# Mutations in a minibinder against a DUF3168 domain-containing protein

The target was a DUF3168 domain-containing protein from Gammaproteobacteria.

Target sequence: MSYEAQLHALLAPLLQGRLYPDVPPEPVIYPCAVYQQMGGQSVWFNEGSTPEQKHARVQLTVWADSRAQANTLIREIEDQVCAGLPTAESFGAAIAVHEPLLHKYGARLDFGLWYVDP

Starting binder sequence: DSLRRLIRDAGNYIGNPEEGFRIYDRARRRLIARARGGDDDDDDDDDDDDASAASDDPSVQSLWFRLYVIQNRLQDSYRRALAR

Computed backbone of the complex, before any changes:
Amino acid sequence: MSYEAQLHALLAPLLQGRLYPDVPPEPVIYPCAVYQQMGGQSVWFNEGSTPEQKHARVQLTVWADSRAQANTLIREIEDQVCAGLPTAESFGAAIAVHEPLLHKYGARLDFGLWYVDP
Amino acid sequence: DSLRRLIRDAGNYIGNPEEGFRIYDRARRRLIARARGGDDDDDDDDDDDDASAASDDPSVQSLWFRLYVIQNRLQDSYRRALAR
């Protein structure tokens, strides 16, 4: 299962399905989250028949109508990812972002996710 | 649209993040100006109350999310360059 499918399965209940790669659809409905793969690697096993294991470094940002909501959601997101994916890594503390142009509050966290891609 | 092209241009510089951030900054200023309804290069407009109206425009929000993707990739590229 890809890391995208894993994230959506874990996080859709928290976000009412509003989890998107890169950009949300128009119009944007809040709260929502966007994620980007920033890097990753493939591990190929020379014994041959094992599926290729891959690692993705994924940056996730939740956007919400208030700082409190954004902070609550990013903590719940971290908890769900780390509990639901035992090999997942959380990189550092969540970073607060604010965008005056949107008049919304963001919270961002990076994850290391291991997966097997079909 | 020159703003869409400028945003795309910033994304072409992920491997050269110092130049990418310069282009990003120009694109961000242009997007803010478009959101406020004024688009003058010499604009020293100090109107205090136009920010909330800007947040309602779906096309401005869409362009902003594209710019956010580029910002994050540039930040990551710059961080990796410093770690060398």

All structures and binding effects described here were computed, not measured.

## The N-terminal half of binder helix 3

A51S/F65V was predicted to bind far more weakly than the starting design, and the variant could not be placed reliably on the target. F65, in binder helix 3, had rested against target V23, P24, V28, V34, W63 and L102, whereas A51, in a loop, had only grazed target P100. Valine is probably too small to cover that broad nonpolar patch, although the two mutations were not tested separately.

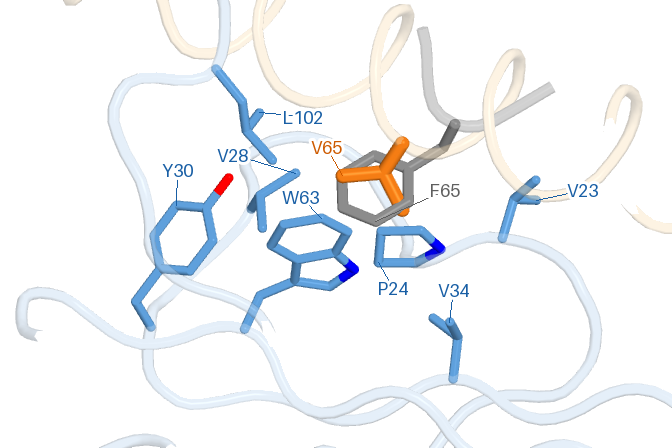
F65V near target V23, P24, V28, V34, W63 and L102, with the old side chain in gray, the new one in orange and target residues in blue. In every panel, a dashed line is a polar contact in that particular model; the text counts only contacts that most of the models share.

Q61V/S62H was predicted to strengthen binding and became the best design so far. In helix 3, V61 gave up the glutamine's hydrogen bond to target Y30 but stayed against target L102, and H62 lay against target E26 as the serine had. Binder F65 lost its contact with target V28. A nonpolar side chain may suit the surroundings of L102, and histidine offers E26 more surface, but neither mutation could be credited alone.

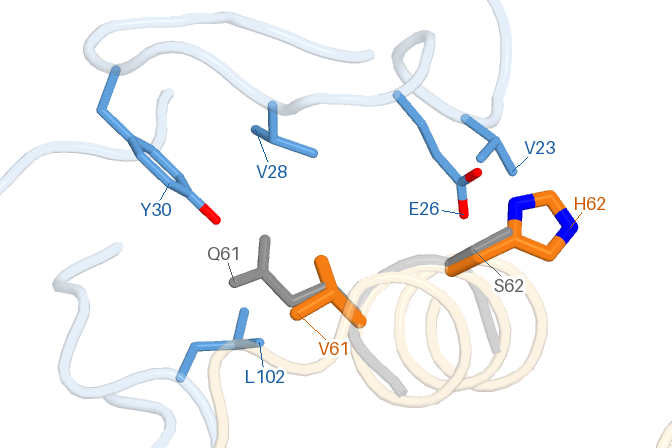
Q61V/S62H beside target E26, V28, Y30 and L102.

For A35H/Y68W, the prediction was much weaker binding than for the best design so far, with no dependable model of the complex. A35, in helix 2, had touched target L101. Y68, in helix 3, had lain against target T61 and W63 and hydrogen-bonded to T61. Both replacements were larger and may have crowded the interface, and tryptophan also lacks the tyrosine's hydroxyl. The variant was discarded.

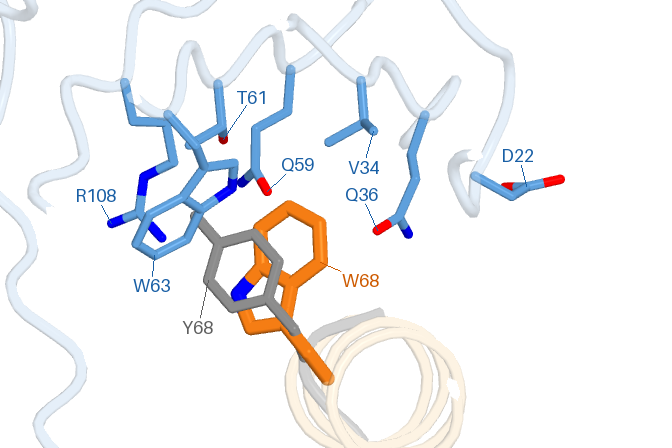
Y68W near target Q59, T61, W63 and R108.

## The target's M38 and L101 loops

D45E/R73Y left predicted binding about the same and was not carried forward. Binder loop position 45 stayed clear of the target with either acid. R73, in helix 3, had only brushed target Q36 and M38, whereas Y73 settled against M38 and hydrogen-bonded to the backbone of target Q37. Binder V69 lost its contact with Q36, which may have offset those additions.

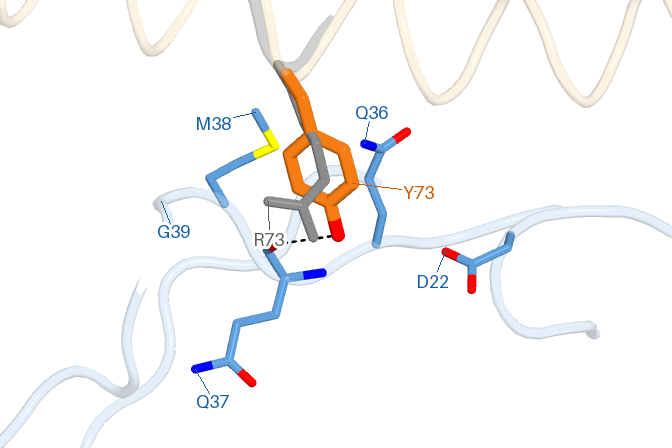
R73Y beside target Q36, Q37 and M38.

A35N/W64Y was predicted to weaken binding and was dropped. N35 still touched target L101. In helix 3, W64 had contacted target W63, E99 and L102 and donated a hydrogen bond to E99, while the smaller Y64 lost both that bond and the contact with W63. Binder V60 also left target L101, and binder F65 left target V34. Reduced aromatic coverage or a polar amide beside a leucine could each have contributed.

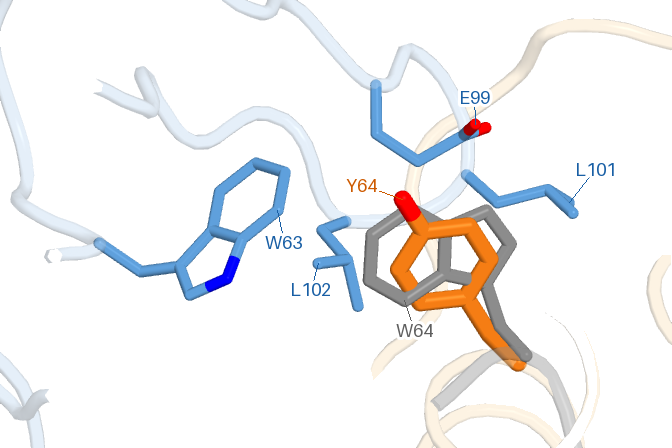
W64Y among target W63, E99, L101 and L102.

The I32F/V60R variant was predicted to bind far more weakly and was set aside. F32, in helix 2, made fuller contact with target L101 than the isoleucine had, but R60, in helix 3, lost the valine's contact with that residue. In the binder loop, A54 separated from target H103, and S55 lost its backbone hydrogen bond to the backbone of L101. Added bulk, along with a charge at position 60, may have disturbed the way the binder enclosed this leucine.

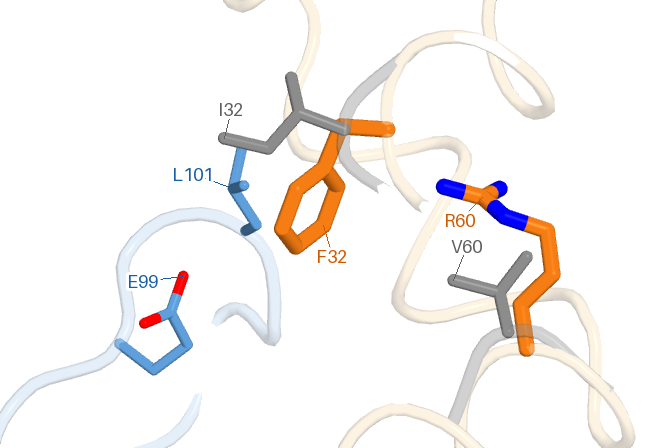
I32F/V60R near target E99 and L101.

Weaker binding was predicted for the loop variant S52V/S55G, which was not kept. S52 had made no lasting contact, and V52 only skimmed target P100, L101 and H103. G55 no longer formed the backbone hydrogen bond to L101, and binder A54 left H103, although binder A53 gained a backbone hydrogen bond to it. Because the bond lost at position 55 did not involve the serine side chain, the likelier cause was a change in loop shape, which a flexible glycine could allow.

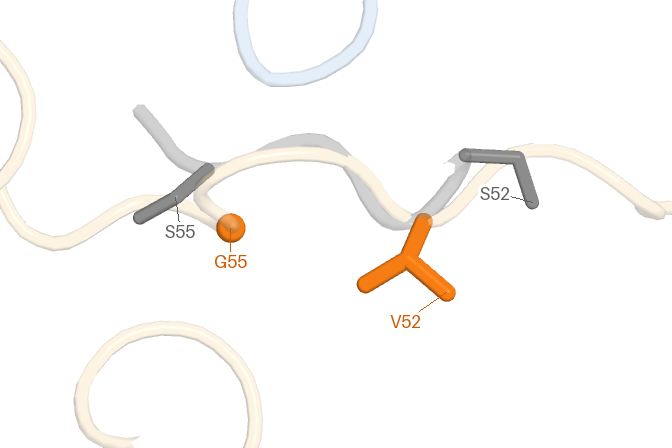
S52V/S55G, with the previous binder superposed on the new pose and no target residue near enough to be drawn.

## The aromatic face of binder helix 3

V61L/Y68F was predicted to weaken binding greatly, and its position on the target was uncertain. V61 had sat against target L102, where a longer leucine may not fit. Phenylalanine retained a ring at position 68 but removed the hydroxyl that bonded to target T61. Either mutation could have been responsible, and neither was kept.

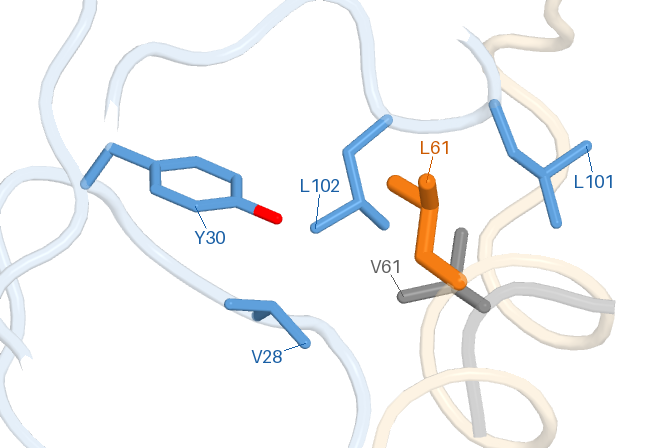
V61L near target V28, Y30, L101 and L102.

With W64Y/Q75D, predicted binding was essentially unchanged, so the best design so far stood. Y64 again lacked the hydrogen bond to target E99, but this time it stayed against target W63 as well as E99 and L102. In helix 3, D75 lost the glutamine's marginal contact with target R108. Binder I32 gained contact with target L101, while binder V60, F65 and V69 lost contacts with target L101, V34 and Q36, respectively. The bond to E99 therefore appeared dispensable, and the earlier loss with A35N/W64Y may have reflected the asparagine or the separation from W63.

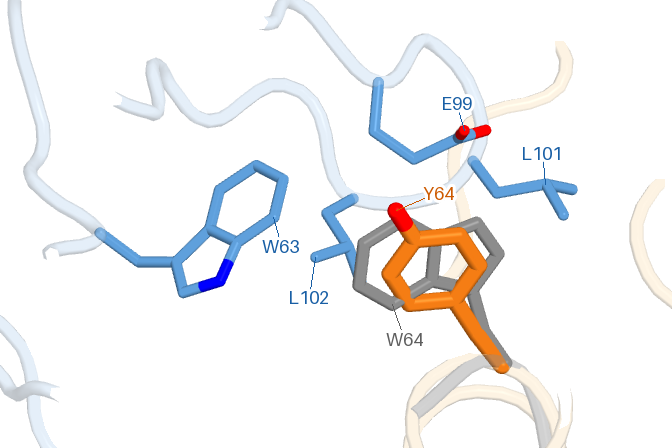
W64Y beside target W63, E99, L101 and L102.

P58N/F65I was predicted to bind much more weakly, gave no reliable bound arrangement and was rejected. P58, early in helix 3, had been only at the edge of target E26, while F65 had covered target V23, P24, V34, W63 and L102. As with valine, a β-branched aliphatic side chain probably could not stand in for the flat ring, though removing the proline may also have altered the start of the helix.

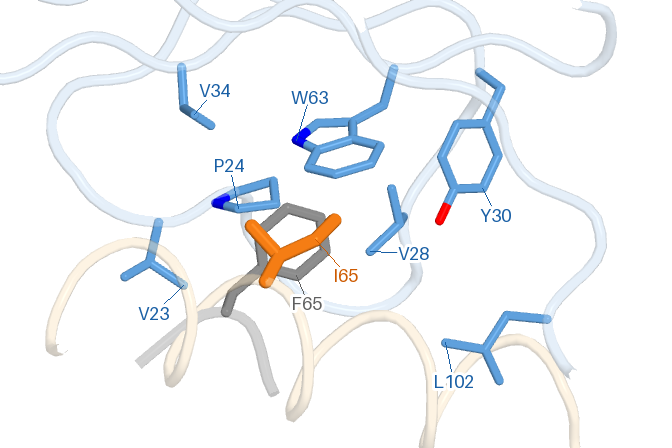
F65I near target V23, P24, V34, W63 and L102.

Y68W/R73A weakened predicted binding and was not retained. W68 stayed against target T61 and W63 and reached target V97, but made no hydrogen bond to T61. Binder N72 lost its hydrogen bond to target R108, and binder F65 lost contact with target V34. A73, like the arginine, made only glancing contact with target Q36 and M38. Every variant that replaced Y68 had fared worse, consistent with a need for tyrosine's size and hydroxyl, although each carried a second mutation.

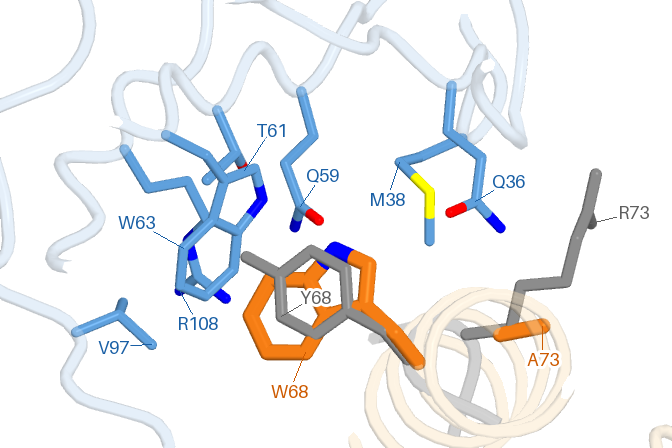
Y68W/R73A near target Q36, M38, T61, W63, V97 and R108.

## The C-terminal half of binder helix 3 and the periphery

D9E/V69A was predicted to bind more tightly and became the best design so far. Position 9, in helix 1, lay away from the target before and after. V69, in helix 3, had pressed against target D22 and Q36, whereas A69 was held by a backbone hydrogen bond to Q36. Binder F65 regained target V28, and binder R73 formed a hydrogen bond to the backbone of target Q37. The smaller side chain may have let the helix seat better on this polar surface, although an indirect effect of D9E was not excluded.

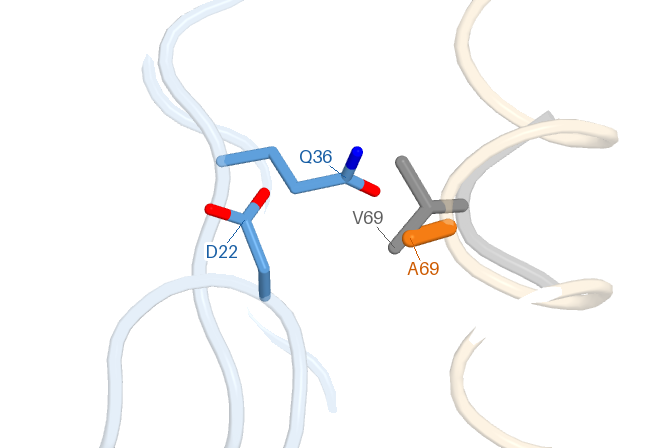
V69A beside target D22 and Q36.

Binding was predicted to be far weaker with V61S/R80E, which was discarded. V61 had been in contact with target V28 and L102, and the small, polar S61 hardly reached either. Near the end of helix 3, R80 had hydrogen-bonded to the backbone of target M38, despite lying close to the like charge of target R57. E80 made no persistent contact, so reversing the charge brought no evident benefit. Binder D76 lost its salt bridge to R57, and binder F65 exchanged target V23 for Y30. Losses at either end of the helix could have accounted for the result.

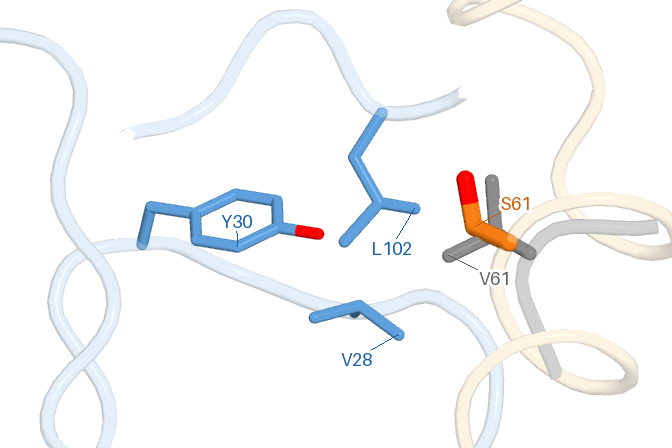
V61S near target V28, Y30 and L102.

R28M/R73Y was predicted to strengthen binding and took over as the best design so far. In helix 2, M28 gave up the arginine's salt bridge to target E99 and did not engage the target. R73 had by then formed a salt bridge with target D22, bonded to the backbone of target Q37 and touched target M38. Y73 instead hydrogen-bonded to D22 and lay against target Q36 and M38, a mixed surface suited to a ring bearing a hydroxyl. Binder D76 gained a hydrogen bond to the backbone of target G39, and binder R80 came against G39. Meanwhile D76 lost its salt bridge to target R57, and binder F65 left target V23 and V34. Since R73Y had been neutral alongside D45E, the gain may have depended on R28M or on the mutations adopted in between.

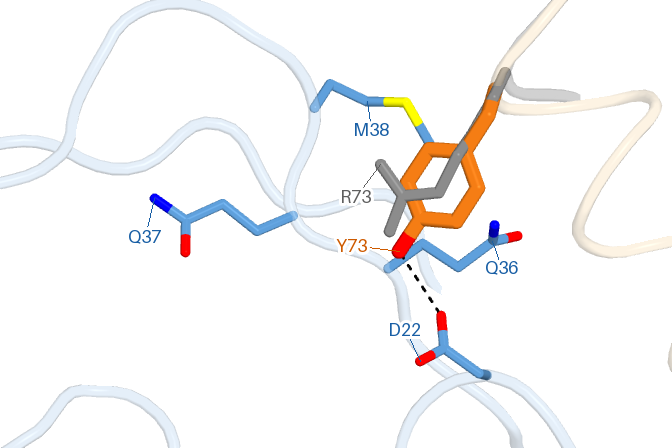
R73Y beside target D22, Q36, Q37 and M38.

Y73E/R79E was predicted to bind more weakly and was not adopted. E73 lost the tyrosine's hydrogen bond to target D22 and its contacts with target Q36 and M38, and it placed a negative charge close to D22. Binder D76 also lost its bond to the backbone of target G39. Position 79, in helix 3, did not engage the target in either form, so repulsion and lost coverage at position 73 were the more plausible causes.

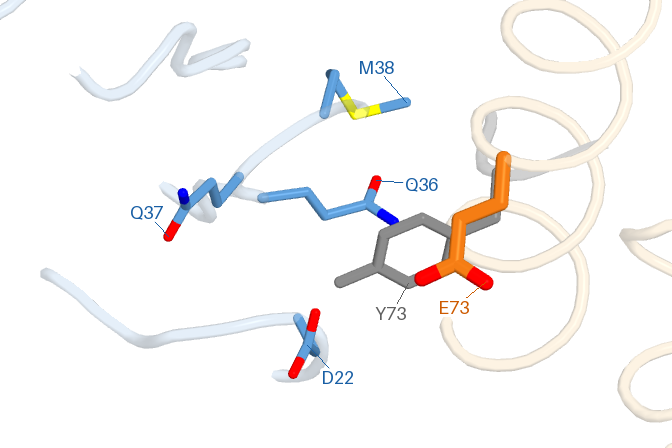
Y73E near target D22, Q36, Q37 and M38.

L31A/N72V was predicted to weaken binding severely, yielded no trustworthy placement and was dropped. L31, in helix 2, had rested against target L101, which alanine would be less able to reach. N72, in helix 3, had hydrogen-bonded to target Q36, Q59 and R108, and a valine side chain can neither donate nor accept such bonds. The share of each mutation was unresolved.

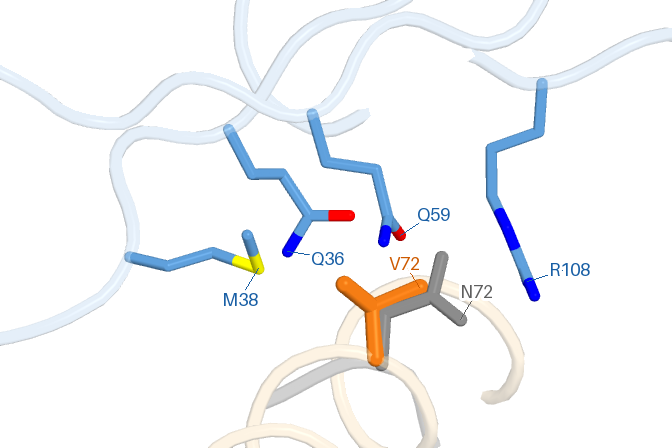
N72V near target Q36, Q59 and R108.

A53K/A81Q made no appreciable difference to predicted binding and was not carried forward. K53, in the binder loop, lost the alanine's faint contact with target L101, and position 81, in helix 3, remained off the interface. Binder Y73 added a contact with target D22. Both mutated sites seemed peripheral enough to accept longer polar side chains.

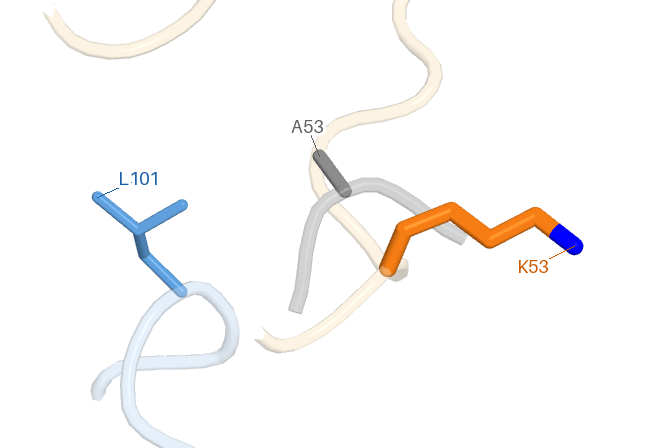
A53K near target L101.

## The interface as a whole

The best design overall carried D9E/R28M/Q61V/S62H/V69A/R73Y. It was predicted to bind far more tightly than the starting design, and its interface was modelled with confidence.

Final binder sequence: DSLRRLIREAGNYIGNPEEGFRIYDRAMRRLIARARGGDDDDDDDDDDDDASAASDDPSVVHLWFRLYAIQNYLQDSYRRALAR

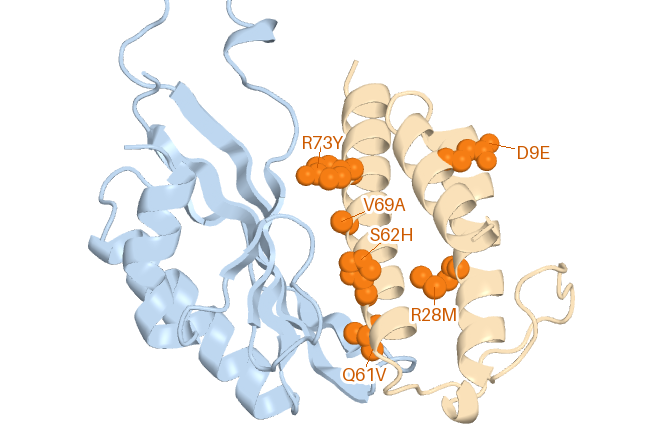
The final complex, with the target in pale blue, the binder in pale orange and the side chains that differ from the start as orange spheres.

The predictions favored a helix with aromatic side chains over the target's nonpolar patch, although the pairing of mutations left each positional preference an inference. Binder F65 covered target P24, V28, W63 and L102, and Y68 combined a ring against target W63 with a hydrogen bond to target T61. Position 64 carried a large aromatic residue against target W63, E99 and L102, with tyrosine tolerated in one of its two pairings. Compact, nonpolar V61 suited target V28 and L102, while H62 hydrogen-bonded to target E26. Target L101 was best met by nonpolar L31 and V60 and by the loop backbone at S55.

Further along the helix, the predictions favored a small residue at 69, an asparagine at 72 bonding to target Q36, Q59 and R108, and, in the final background, a tyrosine at 73 spanning target D22, Q36 and M38. Binder D76 and R80 completed the interface around target M38 and G39, and a salt bridge from position 28 to target E99 was not required. The changes to avoid were those found in variants predicted to bind more weakly: aliphatic residues at 65, replacement of Y68 or N72, leucine or serine at 61, alanine at 31, bulk or polarity beside target L101, glycine at 55, and an acidic side chain next to target D22.